# Substitutions in a minibinder against a DUF1840 domain-containing protein

A helical tyrosine marked the heart of the site on the target, a DUF1840 domain-containing protein, and an 83-residue minibinder lay against it. All structures and binding effects described here were computed, not measured.

Target sequence: MITFKSKAAQDLDVLKDFAVYVLGLVGKQLGERGVITSDELDGAIAKLEDAVSQAKQARAEHAGHFHEDEPDHAHHEVPPSLAQRVAPFLTMLREAKAQNADIHWGF

Starting binder: SDNATPEDKKEIRRFIRIAKTLERVAKKVGNEFADILVARLIYLIKQYQRAKRRGEDATKLRAQVLRAITRTIRLLTFIIAQQ

Folding the sequences together gives this model.
Amino acid sequence: MITFKSKAAQDLDVLKDFAVYVLGLVGKQLGERGVITSDELDGAIAKLEDAVSQAKQARAEHAGHFHEDEPDHAHHEVPPSLAQRVAPFLTMLREAKAQNADIHWGF
Amino acid sequence: SDNATPEDKKEIRRFIRIAKTLERVAKKVGNEFADILVARLIYLIKQYQRAKRRGEDATKLRAQVLRAITRTIRLLTFIIAQQ
């Protein structure tokens, strides 16, 4: 578990693979400890929003062949969208931005 | 109508080879975030190739491809180290 902390938001506990993923999107590496400073938050939000938008477009292009809202018949579950998976972290970024606060982990 | 130089085509073939290797590793480890990153990487390479064929400015797309490679490698390295 990795716990993201900010004075502007509730603690966010995530699995390590999720942390590596979202930190990679925003240009950070997971390490023993780290920080997203308040002045980096706009860039981080933009990068995460861009990743979500492009994942939506990739789904739309794939769906252009036979997209349905119902699951595939081939025993596959429809995974949650990337938007749903990153929403708590994106909310935390926005809350920290609103208060000009840092986000940190590992301290 | 193909504006890609021989150097561009060589680079694009290298990107495709890297993506195919990362896709094979991602399938072997079975991680959903690695699969998302590989799918994104393949999409970006296709957009980069398309821009080069059209003679369009592809500087941003190239940077996006390189970052996607790095992110995918870092996540896969982490997952493998945990196994």

Binder helix 2 met this tyrosine, Tyr21, through Phe33, Ile36 and Leu37, while Leu75 and Phe78 of helix 3 covered target Val20. Substitutions were all in the binder, and each variant was compared with the reference, the best design up to that point.

## Ala37 and His67

Alanine in place of Leu37 and histidine in place of Arg67 gave a far better predicted binder, which became the reference. The smaller Ala37 still touched target Tyr21. On helix 3, His67 replaced an unengaged arginine and took over binder Arg71's hydrogen bond to the target Gly24 backbone. New contacts elsewhere suggested closer seating, although neither substitution was tested alone.

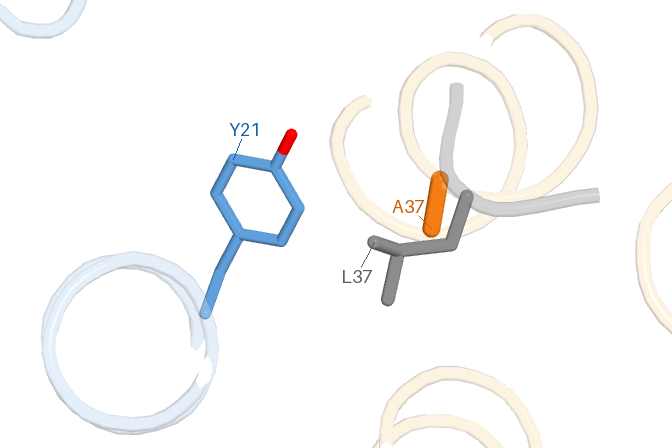
Alanine (new, orange) in place of Leu37 (old, gray), beside target Tyr21 (blue). Only one of the repeated predictions is pictured each time, with dashes for its possible hydrogen bonds; the discussion ignores those that don't recur across predictions.

## Leu31, Leu32 and Leu39

Leucines in place of Asn31, Glu32 and Ala39 were strongly disfavored by the calculation. No reliable pose emerged. Loop residue Asn31 had hydrogen-bonded to target Asp17, and Glu32 of helix 2 had formed a salt bridge with target Arg85. A leucine side chain could supply neither interaction.

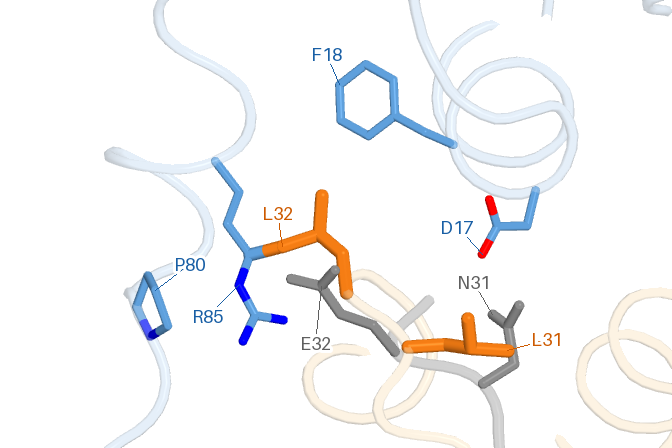
Leucines in place of Asn31 and Glu32, with target Asp17 and Arg85.

## Lys32, Val33 and Pro40

With lysine in place of Glu32, valine in place of Phe33 and proline in place of Arg40, predicted binding was far poorer. The binder could not be placed confidently. Lysine may have repelled target Arg85, valine offered target Phe18 and Tyr21 less surface, and proline, unable to keep the hydrogen bond to target Gln54, may have distorted helix 2.

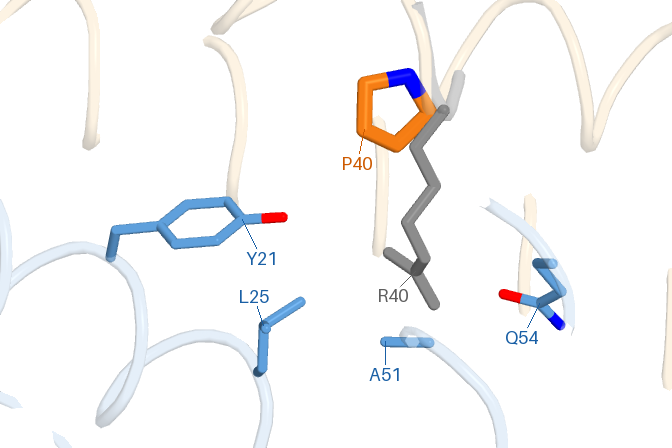
Proline in place of Arg40, laid onto the reference pose near target Ala51 and Gln54.

## Tyr39, His43 and Trp75

The calculation strongly disfavored tyrosine in place of Ala39, histidine in place of Tyr43 and tryptophan in place of Leu75. The pose was uncertain. Ala39 had rested against target Gly64 and Leu75 against target Val20 and Tyr21, so large rings may have crowded both spots.

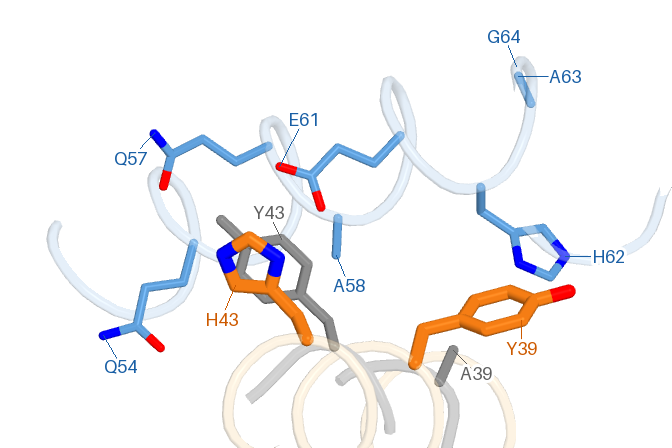
Tyrosine in place of Ala39 and histidine in place of Tyr43, with target Gln54 and Gly64.

## Leu23, Trp33 and Phe40

Leucine in place of Glu23, tryptophan in place of Phe33 and phenylalanine in place of Arg40 made a far poorer predicted binder. No dependable complex was obtained. Glu23, on helix 1, had only grazed target Phe66, making bulk at position 33 or removal of the Arg40 hydrogen bond likelier causes.

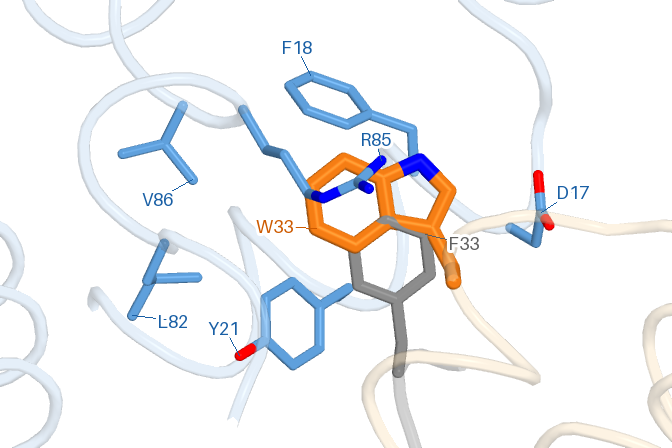
Tryptophan in place of Phe33, among target Phe18, Tyr21 and Arg85.

## Met42, Tyr60 and Tyr71

Methionine in place of Ile42, with tyrosines in place of Lys60 and Arg71, was heavily disfavored by the calculation. On helix 3, Tyr71 gained a hydrogen bond to the target Tyr21 backbone, but Tyr60 gave up lysine's salt bridge with target Asp50. Met42 kept contact with target Phe66 while losing Gly64 and His65.

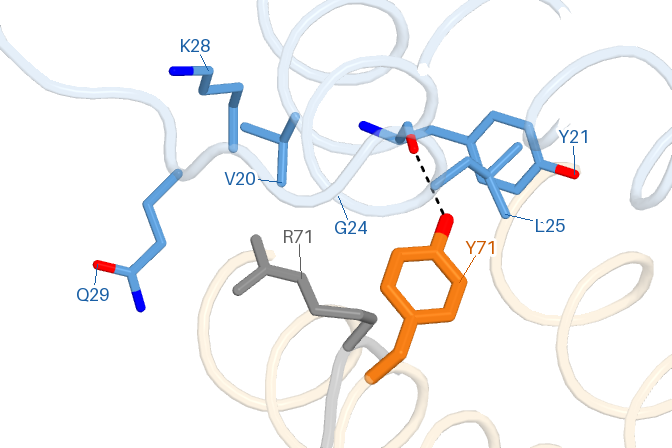
Tyrosine in place of Arg71, beside target Tyr21, Gly24 and Leu25.

## Tyr31 and Leu39

Tyrosine in place of Asn31 and leucine in place of Ala39 produced a far poorer predicted binder. Its position was unresolved. Losing asparagine's bond to target Asp17 or crowding target Gly64 could have been responsible.

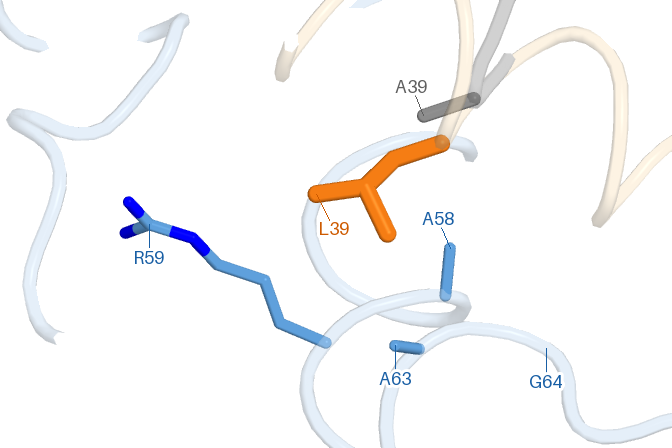
Leucine in place of Ala39, near target Ala63 and Gly64.

## Asn60 and Tyr71

Asparagine in place of Lys60 and tyrosine in place of Arg71 were strongly disfavored by the calculation. Tyr71 again bonded to the target Tyr21 backbone, while binder Ile36 and Ala37 lost touch with that residue. The bridge to target Asp50 vanished in both Tyr71 variants, so lost charge and added ring bulk could not be separated.

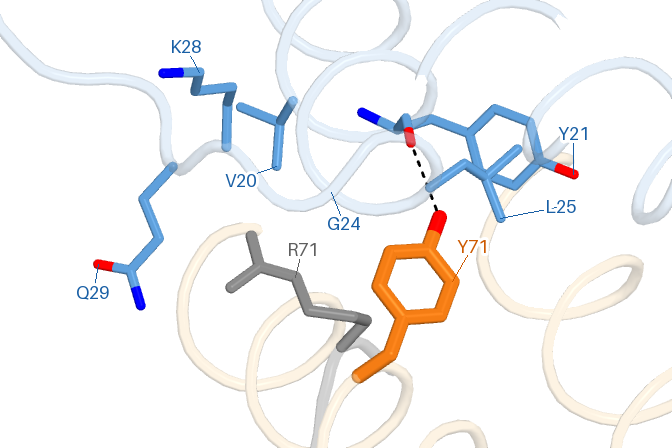
Tyrosine in place of Arg71, with target Val20, Tyr21 and Gly24.

## Glu33, Asp37 and Arg64

The variant with glutamate in place of Phe33, aspartate in place of Ala37 and arginine in place of Gln64 was a far poorer predicted binder. It lacked a trustworthy pose. Burying carboxylates against target Tyr21, near acidic Asp17, was probably costly, and binder Gln64's hydrogen bond to target Gln54 was also at stake.

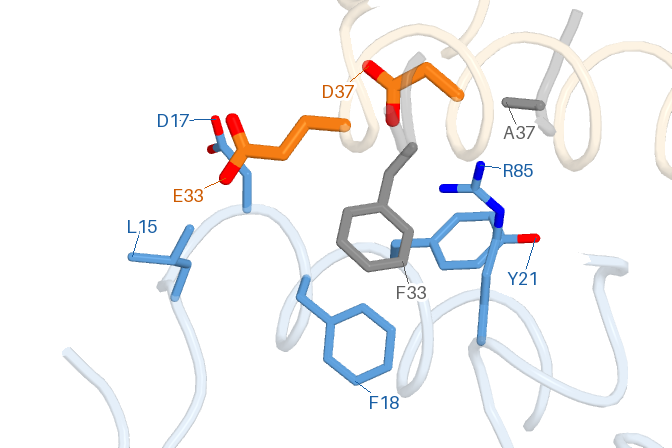
Glutamate in place of Phe33 and aspartate in place of Ala37, near target Asp17 and Tyr21.

## Phe19, Gln42 and Met67

Phenylalanine in place of Ala19, glutamine in place of Ile42 and methionine in place of His67 left predicted binding far poorer. None held a steady contact, whereas Ala19 (helix 1) and Ile42 (helix 2) had touched target Phe66. Binder Arg71 resumed the bond to target Gly24, apparently without offsetting these losses.

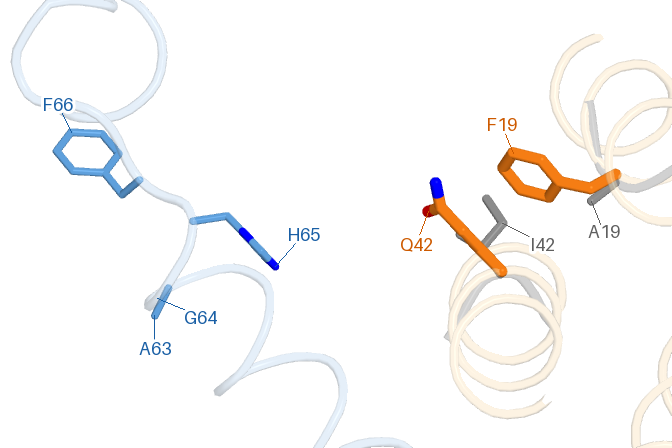
Phenylalanine in place of Ala19 and glutamine in place of Ile42, near target His65 and Phe66.

## Val19, Ser46 and Lys50

The calculation heavily disfavored valine in place of Ala19, serine in place of Lys46 and lysine in place of Arg50. Val19 lost target Phe66. On helix 2, the short Ser46 lost target Ala63 and a hydrogen bond to the target His65 backbone. A new salt bridge from Lys50 to target Glu61 evidently did not compensate.

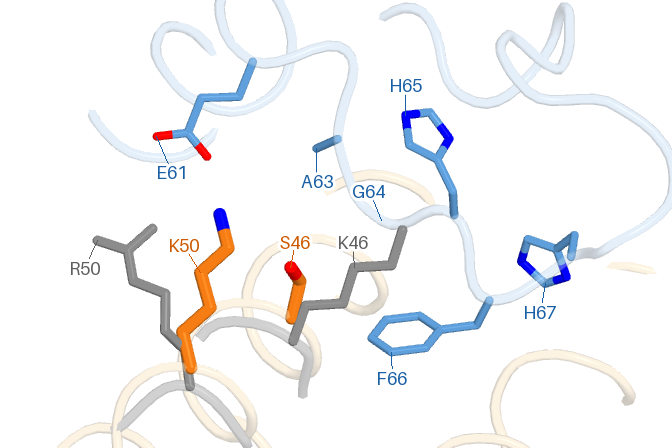
Serine in place of Lys46 and lysine in place of Arg50, with target Glu61 and His65.

## Tyr33, His71 and Ser74

Tyrosine in place of Phe33, histidine in place of Arg71 and serine in place of Arg74 were strongly favored by the calculation, and this variant became the reference. In a shifted pose, Tyr33 preserved the contacts with target Asp17, Phe18, Tyr21 and Arg85, and Ser74 shed a marginal one with target Gln29.

Where Arg71 had touched only target Gly24, His71 also reached Leu25 and Tyr21, hydrogen-bonding to the latter's backbone. Tyr71 had done likewise, so these contacts alone did not explain the gain. The smaller ring, the retained Lys60 or the accompanying substitutions may have mattered.

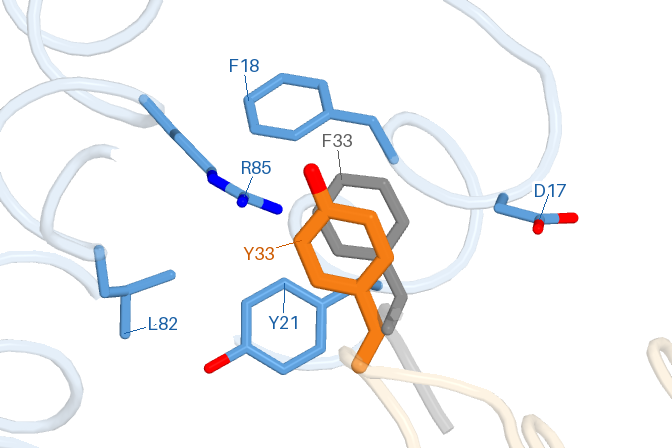
Tyrosine in place of Phe33, among target Asp17, Phe18, Tyr21 and Arg85.

## Gly43 and Arg67

Glycine in place of Tyr43 and arginine in place of His67 gave a poorer predicted binder. Glycine removed a ring that had lain along target Gln54, Gln57, Ala58 and Glu61, and may have loosened helix 2. Arg67 kept neither histidine's bond to target Gly24 nor its contact with Leu25.

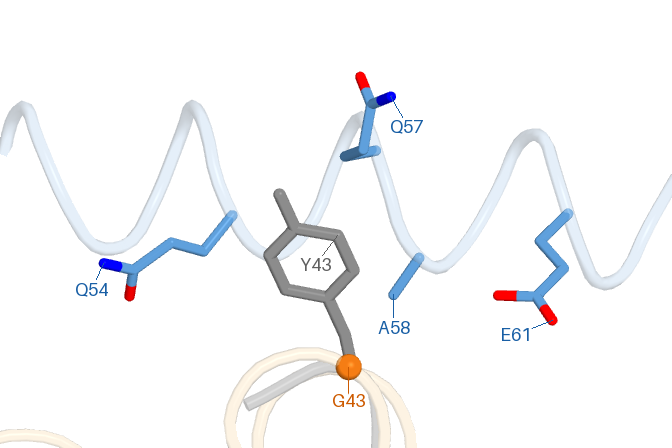
Glycine in place of Tyr43, opposite target Gln54, Gln57, Ala58 and Glu61.

## Phe40 and Leu78

With phenylalanine in place of Arg40 and leucine in place of Phe78, the design was a far poorer predicted binder. Phe40 still met target Ala51 and Gln54 but could not hydrogen-bond to the glutamine, and Leu78 no longer reached target Asp17. Either loss could have contributed.

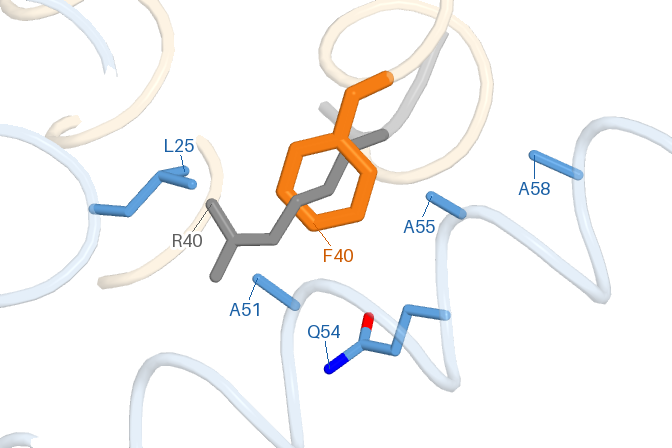
Phenylalanine in place of Arg40, beside target Ala51 and Gln54.

## Ile33 and Trp40

Isoleucine in place of Tyr33 and tryptophan in place of Arg40 were sharply disfavored by the calculation. No convincing arrangement was found. Branched isoleucine probably imitated a flat ring poorly beside target Phe18 and Tyr21, while rigid tryptophan lacked arginine's flexible reach toward target Gln54.

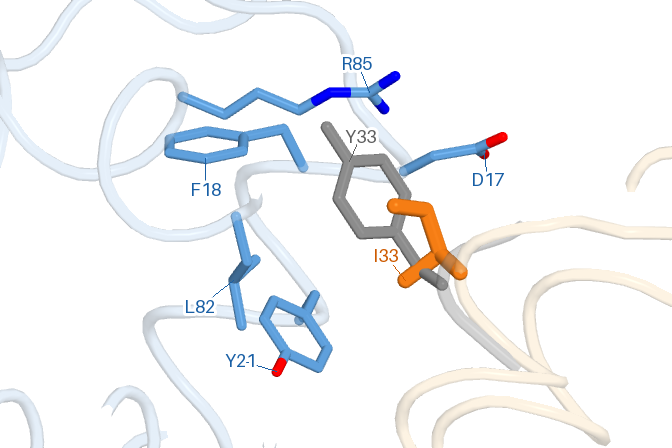
Isoleucine in place of Tyr33, laid onto the reference pose near target Phe18 and Tyr21.

## Phe43 and Ser44

Phenylalanine in place of Tyr43 and serine in place of Leu44 yielded a poorer predicted binder. Phe43 kept tyrosine's partners, but Ser44 only brushed target Gln54, and binder Ile36 lost target Leu82. Looser packing along helix 2 may have outweighed new polar contacts from binder Gln47 and Arg50.

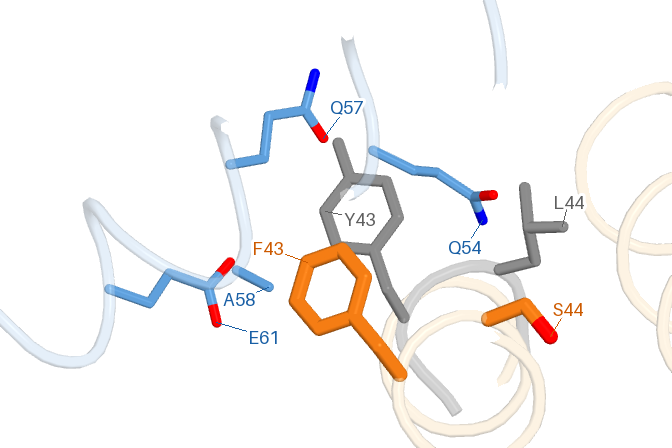
Phenylalanine in place of Tyr43 and serine in place of Leu44, with target Gln54 and Gln57.

## Asp33, His46 and Ile75

The calculation strongly disfavored aspartate in place of Tyr33, histidine in place of Lys46 and isoleucine in place of Leu75. The binding geometry remained undetermined. Lys46 had scarcely reached target Glu61, so a more plausible cause was trading a ring for negative charge beside target Asp17.

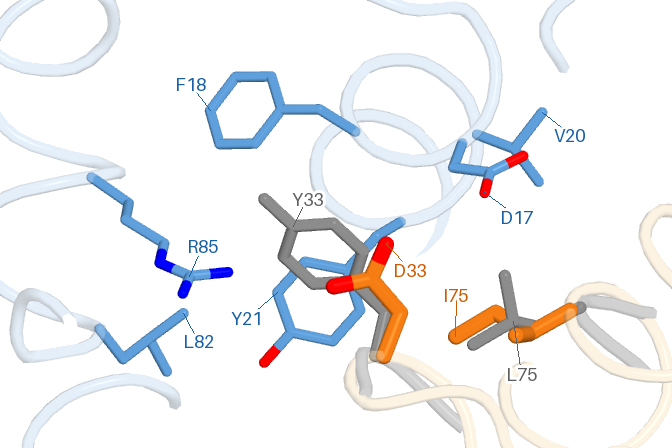
Aspartate in place of Tyr33 and isoleucine in place of Leu75, laid onto the reference pose near target Asp17 and Val20.

## His44, Phe71 and Asn78

Histidine in place of Leu44, phenylalanine in place of His71 and asparagine in place of Phe78 made a far poorer predicted binder. It could not be positioned reliably. Phenylalanine's ring had no donor for the target Tyr21 backbone, and polar asparagine was presumably a poor cover for target Val20.

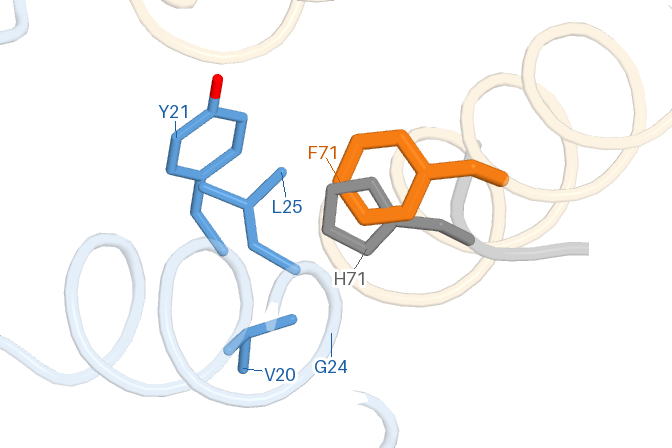
Phenylalanine in place of His71, beside target Tyr21, Gly24 and Leu25.

## What the target wants from a binder

The best design carried Tyr33, Ala37, His67, His71 and Ser74. It had a confidently modelled interface and was a far better predicted binder than the start.

Final binder: SDNATPEDKKEIRRFIRIAKTLERVAKKVGNEYADIAVARLIYLIKQYQRAKRRGEDATKLRAQVLHAITHTISLLTFIIAQQ

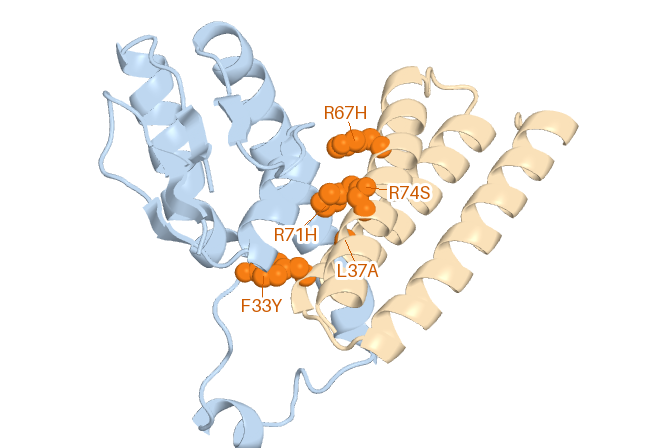
The final complex, with the target pale blue, the binder pale orange and side chains differing from the start as orange spheres.

The predictions favored surrounding target Tyr21 and its neighbors with a single aromatic ring at binder position 33 and hydrophobic Ile36, Leu75 and Phe78, with a small residue at 37. They also favored histidines at 67 and 71, compact rings able to hydrogen-bond to the target backbone. Binder Tyr43 and Leu44 covered the helix bearing target Gln54. Polar links joined binder Asn31, Glu32, Arg40 and Lys60 to target Asp17, Arg85, Gln54 and Asp50, respectively.

The calculation disfavored variants that removed those links, enlarged Ala39, or put acidic, aliphatic or oversized side chains at position 33. Because substitutions always came in groups, these preferences for individual positions remained inferences.